Side-chain substitutions in a minibinder against a PPOX class probable F420-dependent enzyme

The target is a PPOX class probable F420-dependent enzyme from the Terrabacteria group.

Target sequence: MTAEPAPVVGRPGGDGGPPAAGGHVAALELPADVVDLLRDGATCYLTTLMPDGSPQITQTWVDTDGTHVLINTVIGHRKVRNVELDPRVAVAVSLPSRPSRYVEIRGVVTGTSTADAGEHIEELAQRYLGGPYPWFGGRTEQRVVLRITPTRLNRMG

Starting binder sequence: MGDYAFLRNPNLTAEEKRFAAALADARDGAEFERAFDVLMAEASPESANTVLRNVVMELVGFPGSVSDPDFRFSPEGVENFRRFFAGYADRRAQ

Here is the predicted structure of the unmutated complex.
Amino acid sequence: MTAEPAPVVGRPGGDGGPPAAGGHVAALELPADVVDLLRDGATCYLTTLMPDGSPQITQTWVDTDGTHVLINTVIGHRKVRNVELDPRVAVAVSLPSRPSRYVEIRGVVTGTSTADAGEHIEELAQRYLGGPYPWFGGRTEQRVVLRITPTRLNRMG
Amino acid sequence: MGDYAFLRNPNLTAEEKRFAAALADARDGAEFERAFDVLMAEASPESANTVLRNVVMELVGFPGSVSDPDFRFSPEGVENFRRFFAGYADRRAQ
């Protein structure tokens, strides 16, 4: 008989709290120029881990609250289900005008938020589209913000 | 017809590529609306969903939910697509 279940990387069901394993997370402070990049309509590719451990990449809009990398998406989509099982992620972020100058951020999803996610996608739409979010999935979509605590940063240039 | 990334996508049929190009090439909202009506009348629901996704991603680099493999347009979302891109085509006609 195994010991009581312990939380592991990729905690099922996602509860919005930090991962249980490892206790204190050594969060990397985001440099000011990286914060500016994350707020400037950057191109972002988010890598998550499939249930079999293989990587999956999708393009996303990106934001920051100054401390976390923020990804707005939809509950039940693959990237959300992936991070519920294994919260380790990586993002590559660049400006379209300077694609060879990019930032790689490795991190862990340590929280989620639904309450303000609809307002947040509208803020992102204003930045990326210059107007309101078109709600291609309809307004009954349950949007969610993933809060990524950065743990490593690597940049070119 | 423009030089679109979806024209090189092996997962799209030739017909799907033609529909997507007609939407992306539209010179104004009226031309967009006509191409949209043809798509919705002639394509299967699954092909229409594929075409719409590729047009979003091509024209606005639309992120987040649309790029997710589980994404599907709702009926409201299809109408939102039509309105947004007809307006987009009109703005580009400037």
């Amino acid at each position: 008989m195994t010991a009581e279940p312990a939380p592991v990387v990729g905690r099922p069901g996602g509860d919005g709290g930090p991962p249980a394993a490892g206790g204190h997370v050594a969060a990397l402070e985001l440099p000011a120029d990286v914060v500016d990049l994350l707020r400037d309509g950057a191109t972002c590719y988010l890598t998550t881990l499939m249930p079999d451990g293989s990587p999956q990449i999708t393009q996303t809009w990106v934001d920051t609250d100054g401390t976390h990398v923020l990804i707005n998406t939809v509950i039940g989509h693959r990237k959300v289900r992936n991070v519920e099982l294994d919260p380790r992620v990586a993002v590559a972020v660049s400006l379209p005008s300077r694609p060879s100058r990019y930032v790689e951020i490795r991190g862990v999803v340590t929280g989620t938020s639904t309450a303000d996610a609809g307002e947040h996608i509208e803020e992102l739409a204003q930045r990326y589209l210059g107007g309101p979010y078109p709600w291609f999935g309809g307004r009954t979509e349950q949007r969610v913000v993933l809060r990524i605590t950065p743990t490593r940063l690597n940049r070119m240039g | 017809m423009g030089d679109y990334a979806f024209l090189r996508n092996p997962n799209l049929t030739a017909e799907e590529k033609r529909f997507a190009a007609a939407l992306a090439d539209a010179r104004d909202g009226a031309e967009f609306e006509r191409a949209f009506d043809v798509l919705m009348a002639e394509a299967s629901p699954e092909s229409a969903n594929t075409v719409l996704r590729n047009v979003v991603m091509e024209l606005v680099g639309f992120p987040g939910s649309v790029s997710d493999p589980d994404f599907r347009f709702s009926p409201e979302g299809v109408e939102n697509f039509r309105r947004f891109f007809a307006g987009y085509a009109d703005r580009r006609a400037q």

All structures and binding outcomes described here are computed predictions, and none has been tested by experiment.

Step 1. N80W, in helix 4 of the binder, is predicted to weaken binding relative to the starting design, which remains the reference, the best design so far. Binder N80 lies against target P134 and hydrogen bonds to the backbone of target P134 and W135. Tryptophan touches the same residues without those bonds, and the contacts of binder V60 with target L129 and binder G64 with target K79 also disappear. This stretch of target loop seems better served by a small amide than by extra hydrophobic surface.

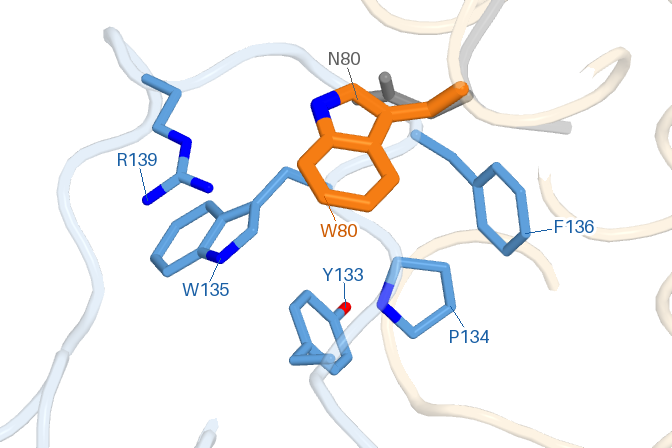
Binder substitution N80W, with the old side chain in gray, the new one in orange, and target Y133, P134, W135, F136 and R139 in blue. Dashes in these pictures mark polar contacts in a single prediction; some don't hold up in repeat predictions, and the text doesn't count them.

Step 2. S74N, in the binder loop leading to helix 4, gives a better predicted binder and becomes the reference. Serine hydrogen bonds to the backbone of target G137 and G138, whereas asparagine keeps only the bond to G137, so the local contacts do not explain the gain. Elsewhere, binder F62 gains a backbone hydrogen bond with target W61 and binder F84 settles against target F136, while binder S65 loses its bond to target Y133. The benefit may come from these wider adjustments.

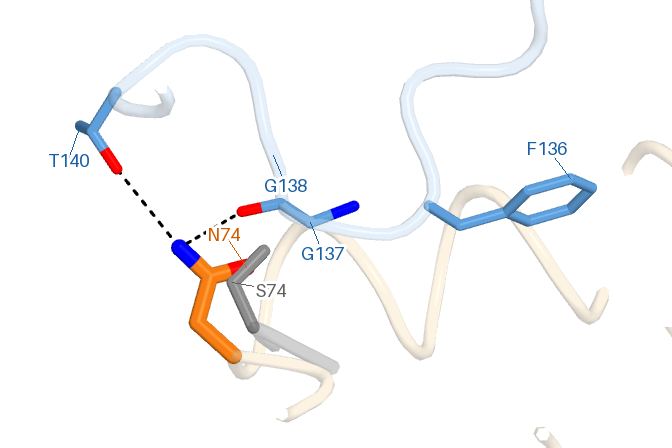
Binder substitution S74N beside target F136, G137, G138 and T140.

Step 3. G77F, in helix 4, is far inferior by the score and is dropped. The glycine only grazes the target loop from W135 to G138, and phenylalanine finds no firm contact there either. Binder N74 now rests against target G137 without hydrogen bonding to it, binder E76 leaves target G138, and binder G64 loses its bond to target T73. New contacts from binder S65 to target V74 and Y133 do not compensate. A bulky ring probably disturbs the close approach of helix and target loop that glycine allows.

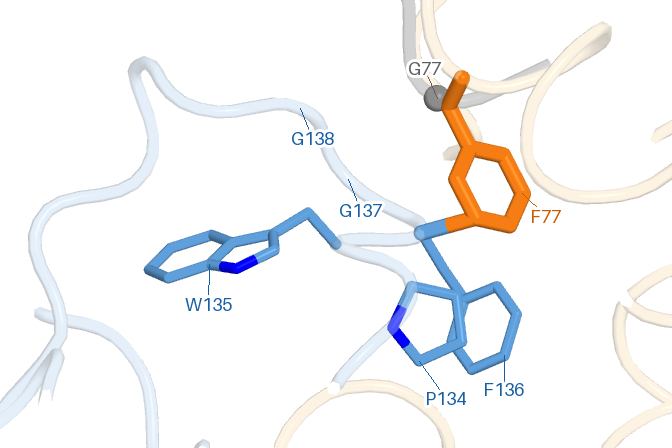
Binder substitution G77F with the target loop from P134 to G138.

Step 4. With D70Y in the binder loop, the design is a poorer predicted binder, so aspartate stays. In the reference, binder D70 leans on target H77, hydrogen bonds to the backbone of target R78 and forms a salt bridge with target R81. Tyrosine holds no lasting contact with the target. Binder P69 also parts from target R78, and binder F84 from target F136, although binder S65 regains its bond to target Y133. A short, negatively charged side chain appears to suit this basic patch better than a large neutral ring.

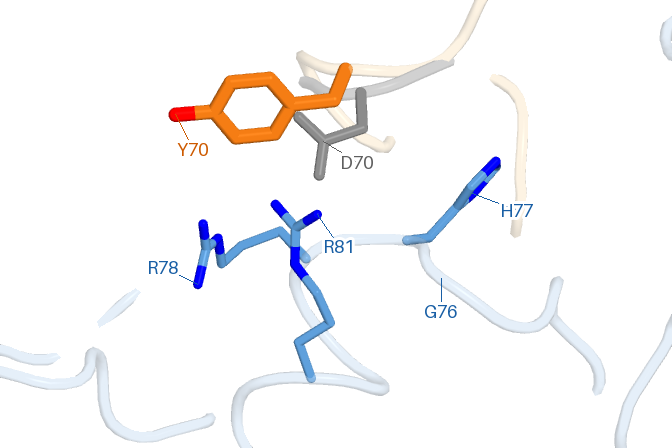
Binder substitution D70Y near target G76, H77, R78 and R81.

Step 5. F62P, near the start of the same loop, is predicted to strengthen binding and joins S74N in the reference. Both residues sit against target Q59 and make a backbone-to-backbone hydrogen bond with target W61. The differences lie just downstream, where the backbone of binder G64 switches its bond from target T73 to T60 and binder S65 comes to rest on target V74. Proline restricts backbone rotation, so it may favor a loop shape that fits these target strands.

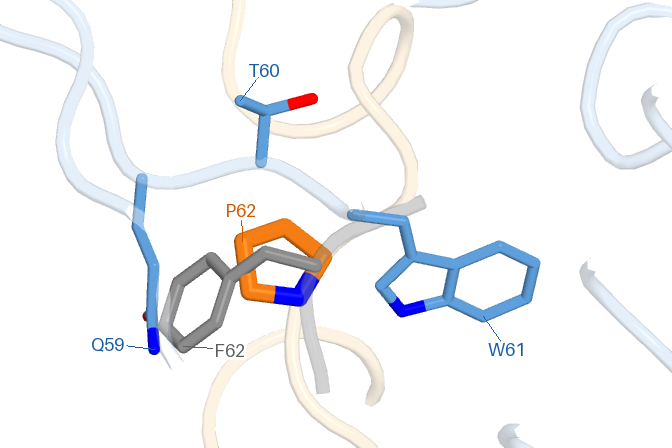
Binder substitution F62P alongside target Q59, T60 and W61.

Step 6. P62N is inferior by the score, and proline is retained. Asparagine preserves the contacts of proline and adds a hydrogen bond to the backbone of target Q59, while the backbone of binder P63 gains one to target R143. However, binder S67 loses its own bond to the Q59 backbone, binder S65 leaves target V74, and binder G64 returns from target T60 to T73. The added bond to Q59 may therefore come at the expense of an existing one.

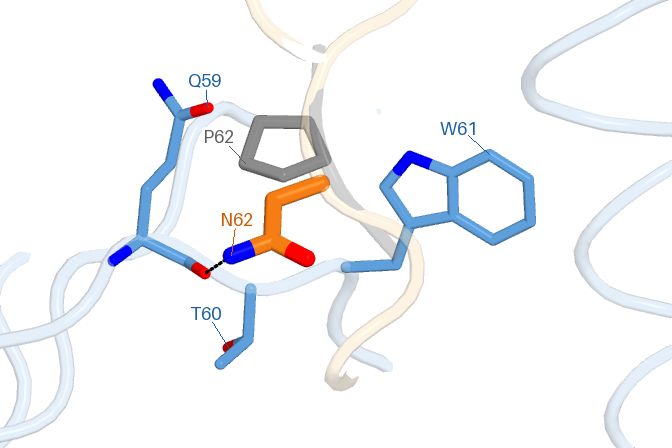
Binder substitution P62N with target Q59, T60 and W61.

Step 7. N74S, which restores the starting residue, leaves predicted binding about the same, and the reference keeps asparagine. Serine again bonds to the backbone of target G137 and G138 and adds a backbone-to-backbone bond with target F136, while binder D70 no longer rests on target H77. The advantage of asparagine in step 2 thus does not reappear with proline at binder position 62, which suggests that it depends on the rest of the loop.

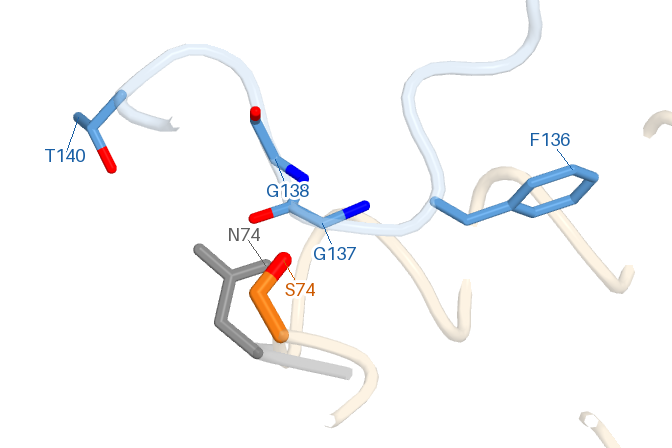
Binder substitution N74S next to target F136, G137, G138 and T140.

Step 8. V78I, in helix 4, is level with the reference by the score and is not carried forward. Valine has no persistent contact with the target, and the slightly larger isoleucine only brushes target F136. The extra carbon presumably buries too little surface to matter.

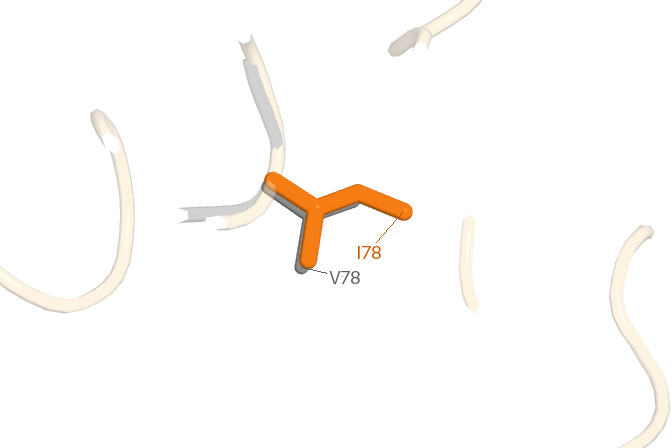
Binder substitution V78I, with no target residue near enough to be drawn.

Step 9. V66Y, in the binder loop, makes a much poorer predicted binder and is discarded. Tyrosine keeps valine's contact with target F136 and adds a hydrogen bond to target Y133. Further along the loop, though, binder P69 loses target R78, and binder D70 loses both its contact with target H77 and its bond to the R78 backbone. Fitting the larger ring probably shifts the loop away from the basic patch, at a cost well above the value of the new bond.

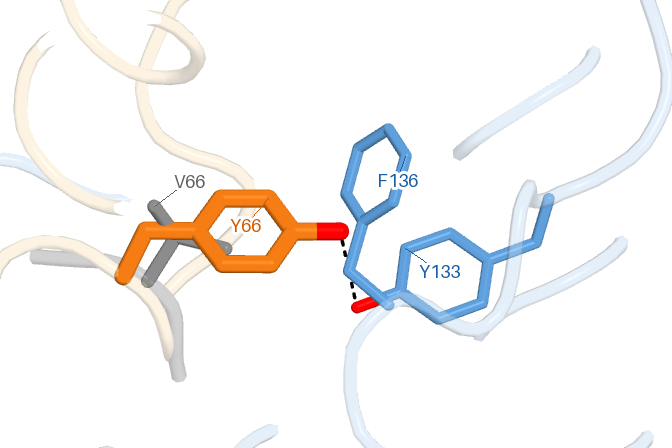
Binder substitution V66Y beside target Y133 and F136.

Step 10. A86R, in helix 4, makes no appreciable difference to predicted binding, and alanine remains. Neither side chain engages the target in a sustained way, so the added length and positive charge apparently have nothing to act on.

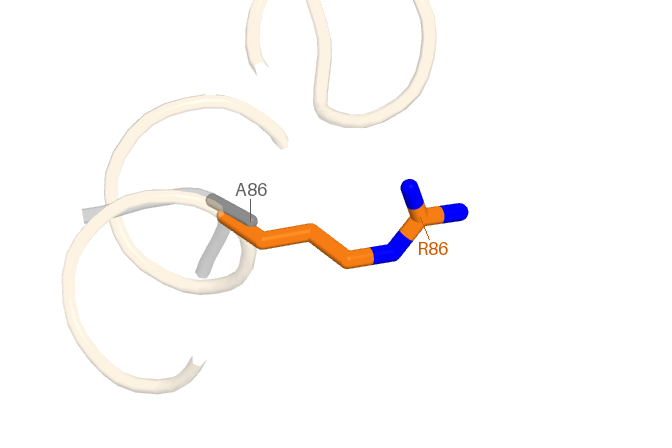
Binder substitution A86R, with no target residue within drawing distance.

Step 11. D68L, in the binder loop, is predicted to weaken binding greatly, and the reference stands. Binder D68 nestles against target H77 and R78, hydrogen bonds to the backbone of target R78 and K79, and forms a salt bridge with K79. Leucine has a similar branched shape but no charge or polar side-chain atoms, and it keeps none of these contacts. The bonds from binder G64, S65 and S67 to target T60, R143 and Q59, respectively, also go, while binder P63 gains contacts with target Y133 and F136. The carboxylate seems to anchor much of the loop.

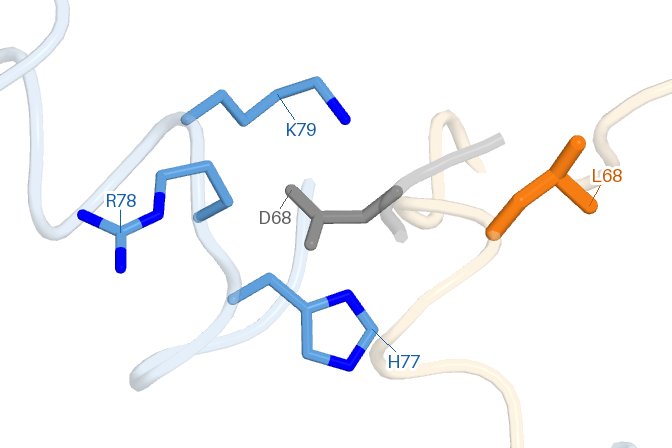
Binder substitution D68L with target H77, R78 and K79.

Step 12. S65H, also in the loop, is far inferior by the score, so serine is kept. Binder S65 fits against target V74 and hydrogen bonds to target R143. Histidine makes only glancing contact with these residues and with target T73, H77 and K79. Although histidine can form hydrogen bonds, its ring is probably too large to take the place of the serine hydroxyl.

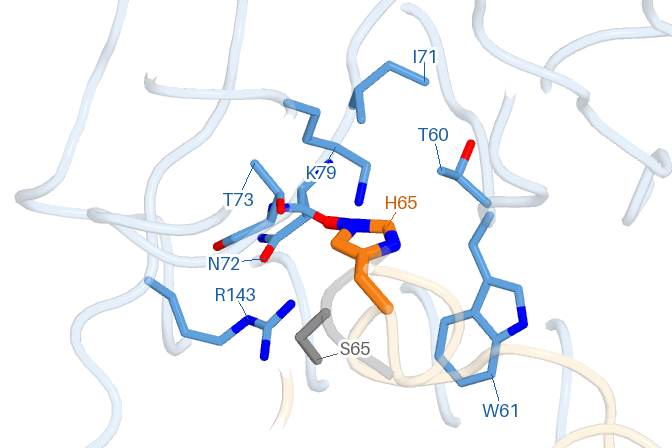
Binder substitution S65H among target T60, W61, I71, N72, T73, K79 and R143.

Step 13. D68Q yields a poorer predicted binder and is not adopted. Glutamine touches and hydrogen bonds to target H77 and still bonds to the backbone of target R78, but the salt bridge and backbone bond to target K79 are gone. Binder P69 and D70 also lose their hold on the target H77 and R78 region, while binder G64 gains a bond to target T73. The penalty is smaller than with leucine, plausibly because a neutral amide preserves part of the polar network.

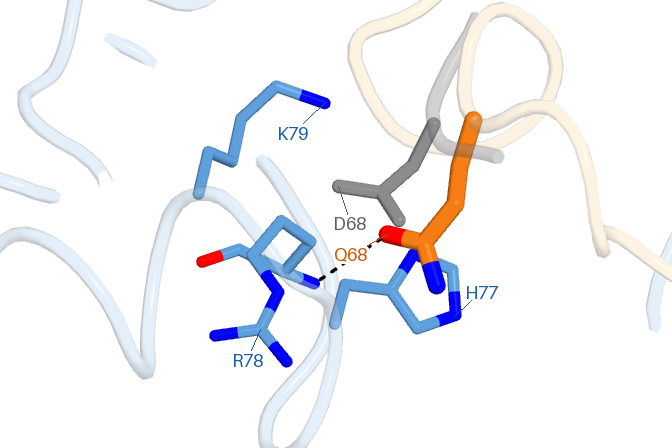
Binder substitution D68Q near target H77, R78 and K79.

Step 14. P62S is about as good a predicted binder as the reference, which retains proline. Serine keeps the contacts with target Q59 and W61 and adds hydrogen bonding to Q59. Binder S65 leaves target V74, and binder G64 gains a bond to target T73. Proline's rigidity is therefore not essential to the predicted result. Unlike asparagine, serine spares the bonds from binder G64 to target T60 and from binder S67 to target Q59, which may explain why it is tolerated.

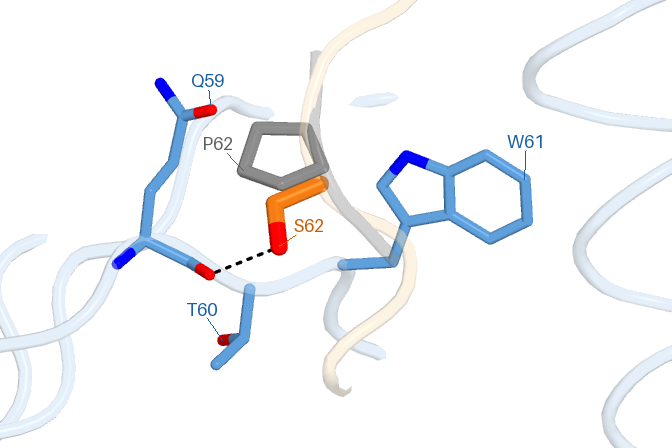
Binder substitution P62S beside target Q59, T60 and W61.

Step 15. D68T is predicted to weaken binding, leaving the reference unchanged. Threonine offers only a hydrogen bond to target K79, without the salt bridge or the contacts with target H77 and R78. As with glutamine, binder P69 and D70 lose contacts in that region, and binder G64 gains a bond to target T73. Every neutral replacement tried for binder D68 falls short, which suggests that the site favors aspartate's combination of negative charge and short reach.

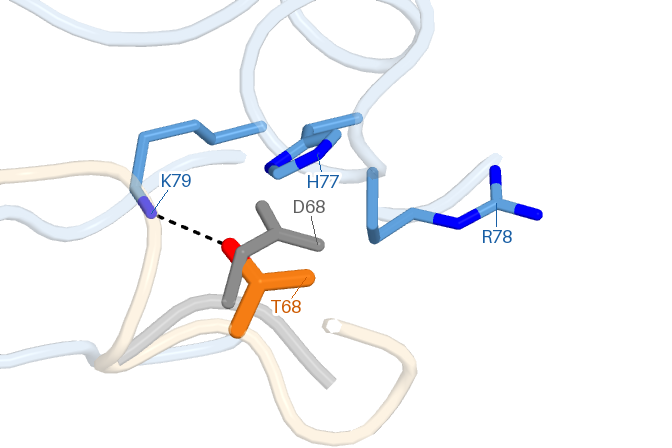
Binder substitution D68T alongside target H77, R78 and K79.

The best design overall carries F62P+S74N and is a far better predicted binder than the starting design, with a confidently modelled interface.

Final binder sequence: MGDYAFLRNPNLTAEEKRFAAALADARDGAEFERAFDVLMAEASPESANTVLRNVVMELVGPPGSVSDPDFRFNPEGVENFRRFFAGYADRRAQ

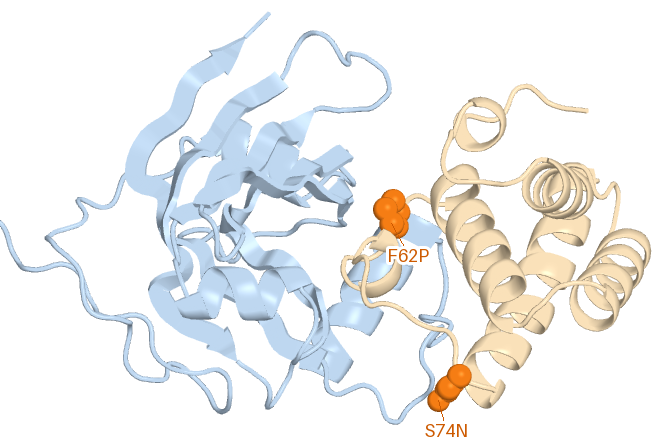
The whole final complex, with the target in pale blue, the binder in pale orange and the side chains changed by F62P+S74N as orange spheres.

Against this target, the predictions favor a binder loop that bonds to the target backbone and presents short acidic side chains to the basic patch of target H77, R78, K79 and R81. Aspartate is preferred at binder positions 68 and 70, and a hydrophobic replacement at 68 is especially costly. Along target Q59 to W61 and R143, the predictions favor proline or serine at binder position 62 and a small hydroxyl side chain at 65, with the hydrogen bonds of binder G64 and S67 intact.

The target loop from P134 to R139 is met in the model by both hydrophobic and polar groups. Binder V56, V66, F71, F73, F81 and F85 surround target F136, and binder V60 and F84 cover target L129, although only V66 among these is varied here. For the backbone of that target loop, the predictions favor asparagine at binder position 80, glycine at 77 and a small polar residue at 74, where asparagine and serine are comparable once P62 is present. Binder positions 78 and 86 are indifferent to the substitutions tried. The predictions disfavor bulky rings at binder positions 65, 66, 70, 77 and 80, and they argue against gaining a local hydrogen bond at the price of contacts elsewhere in the binder loop.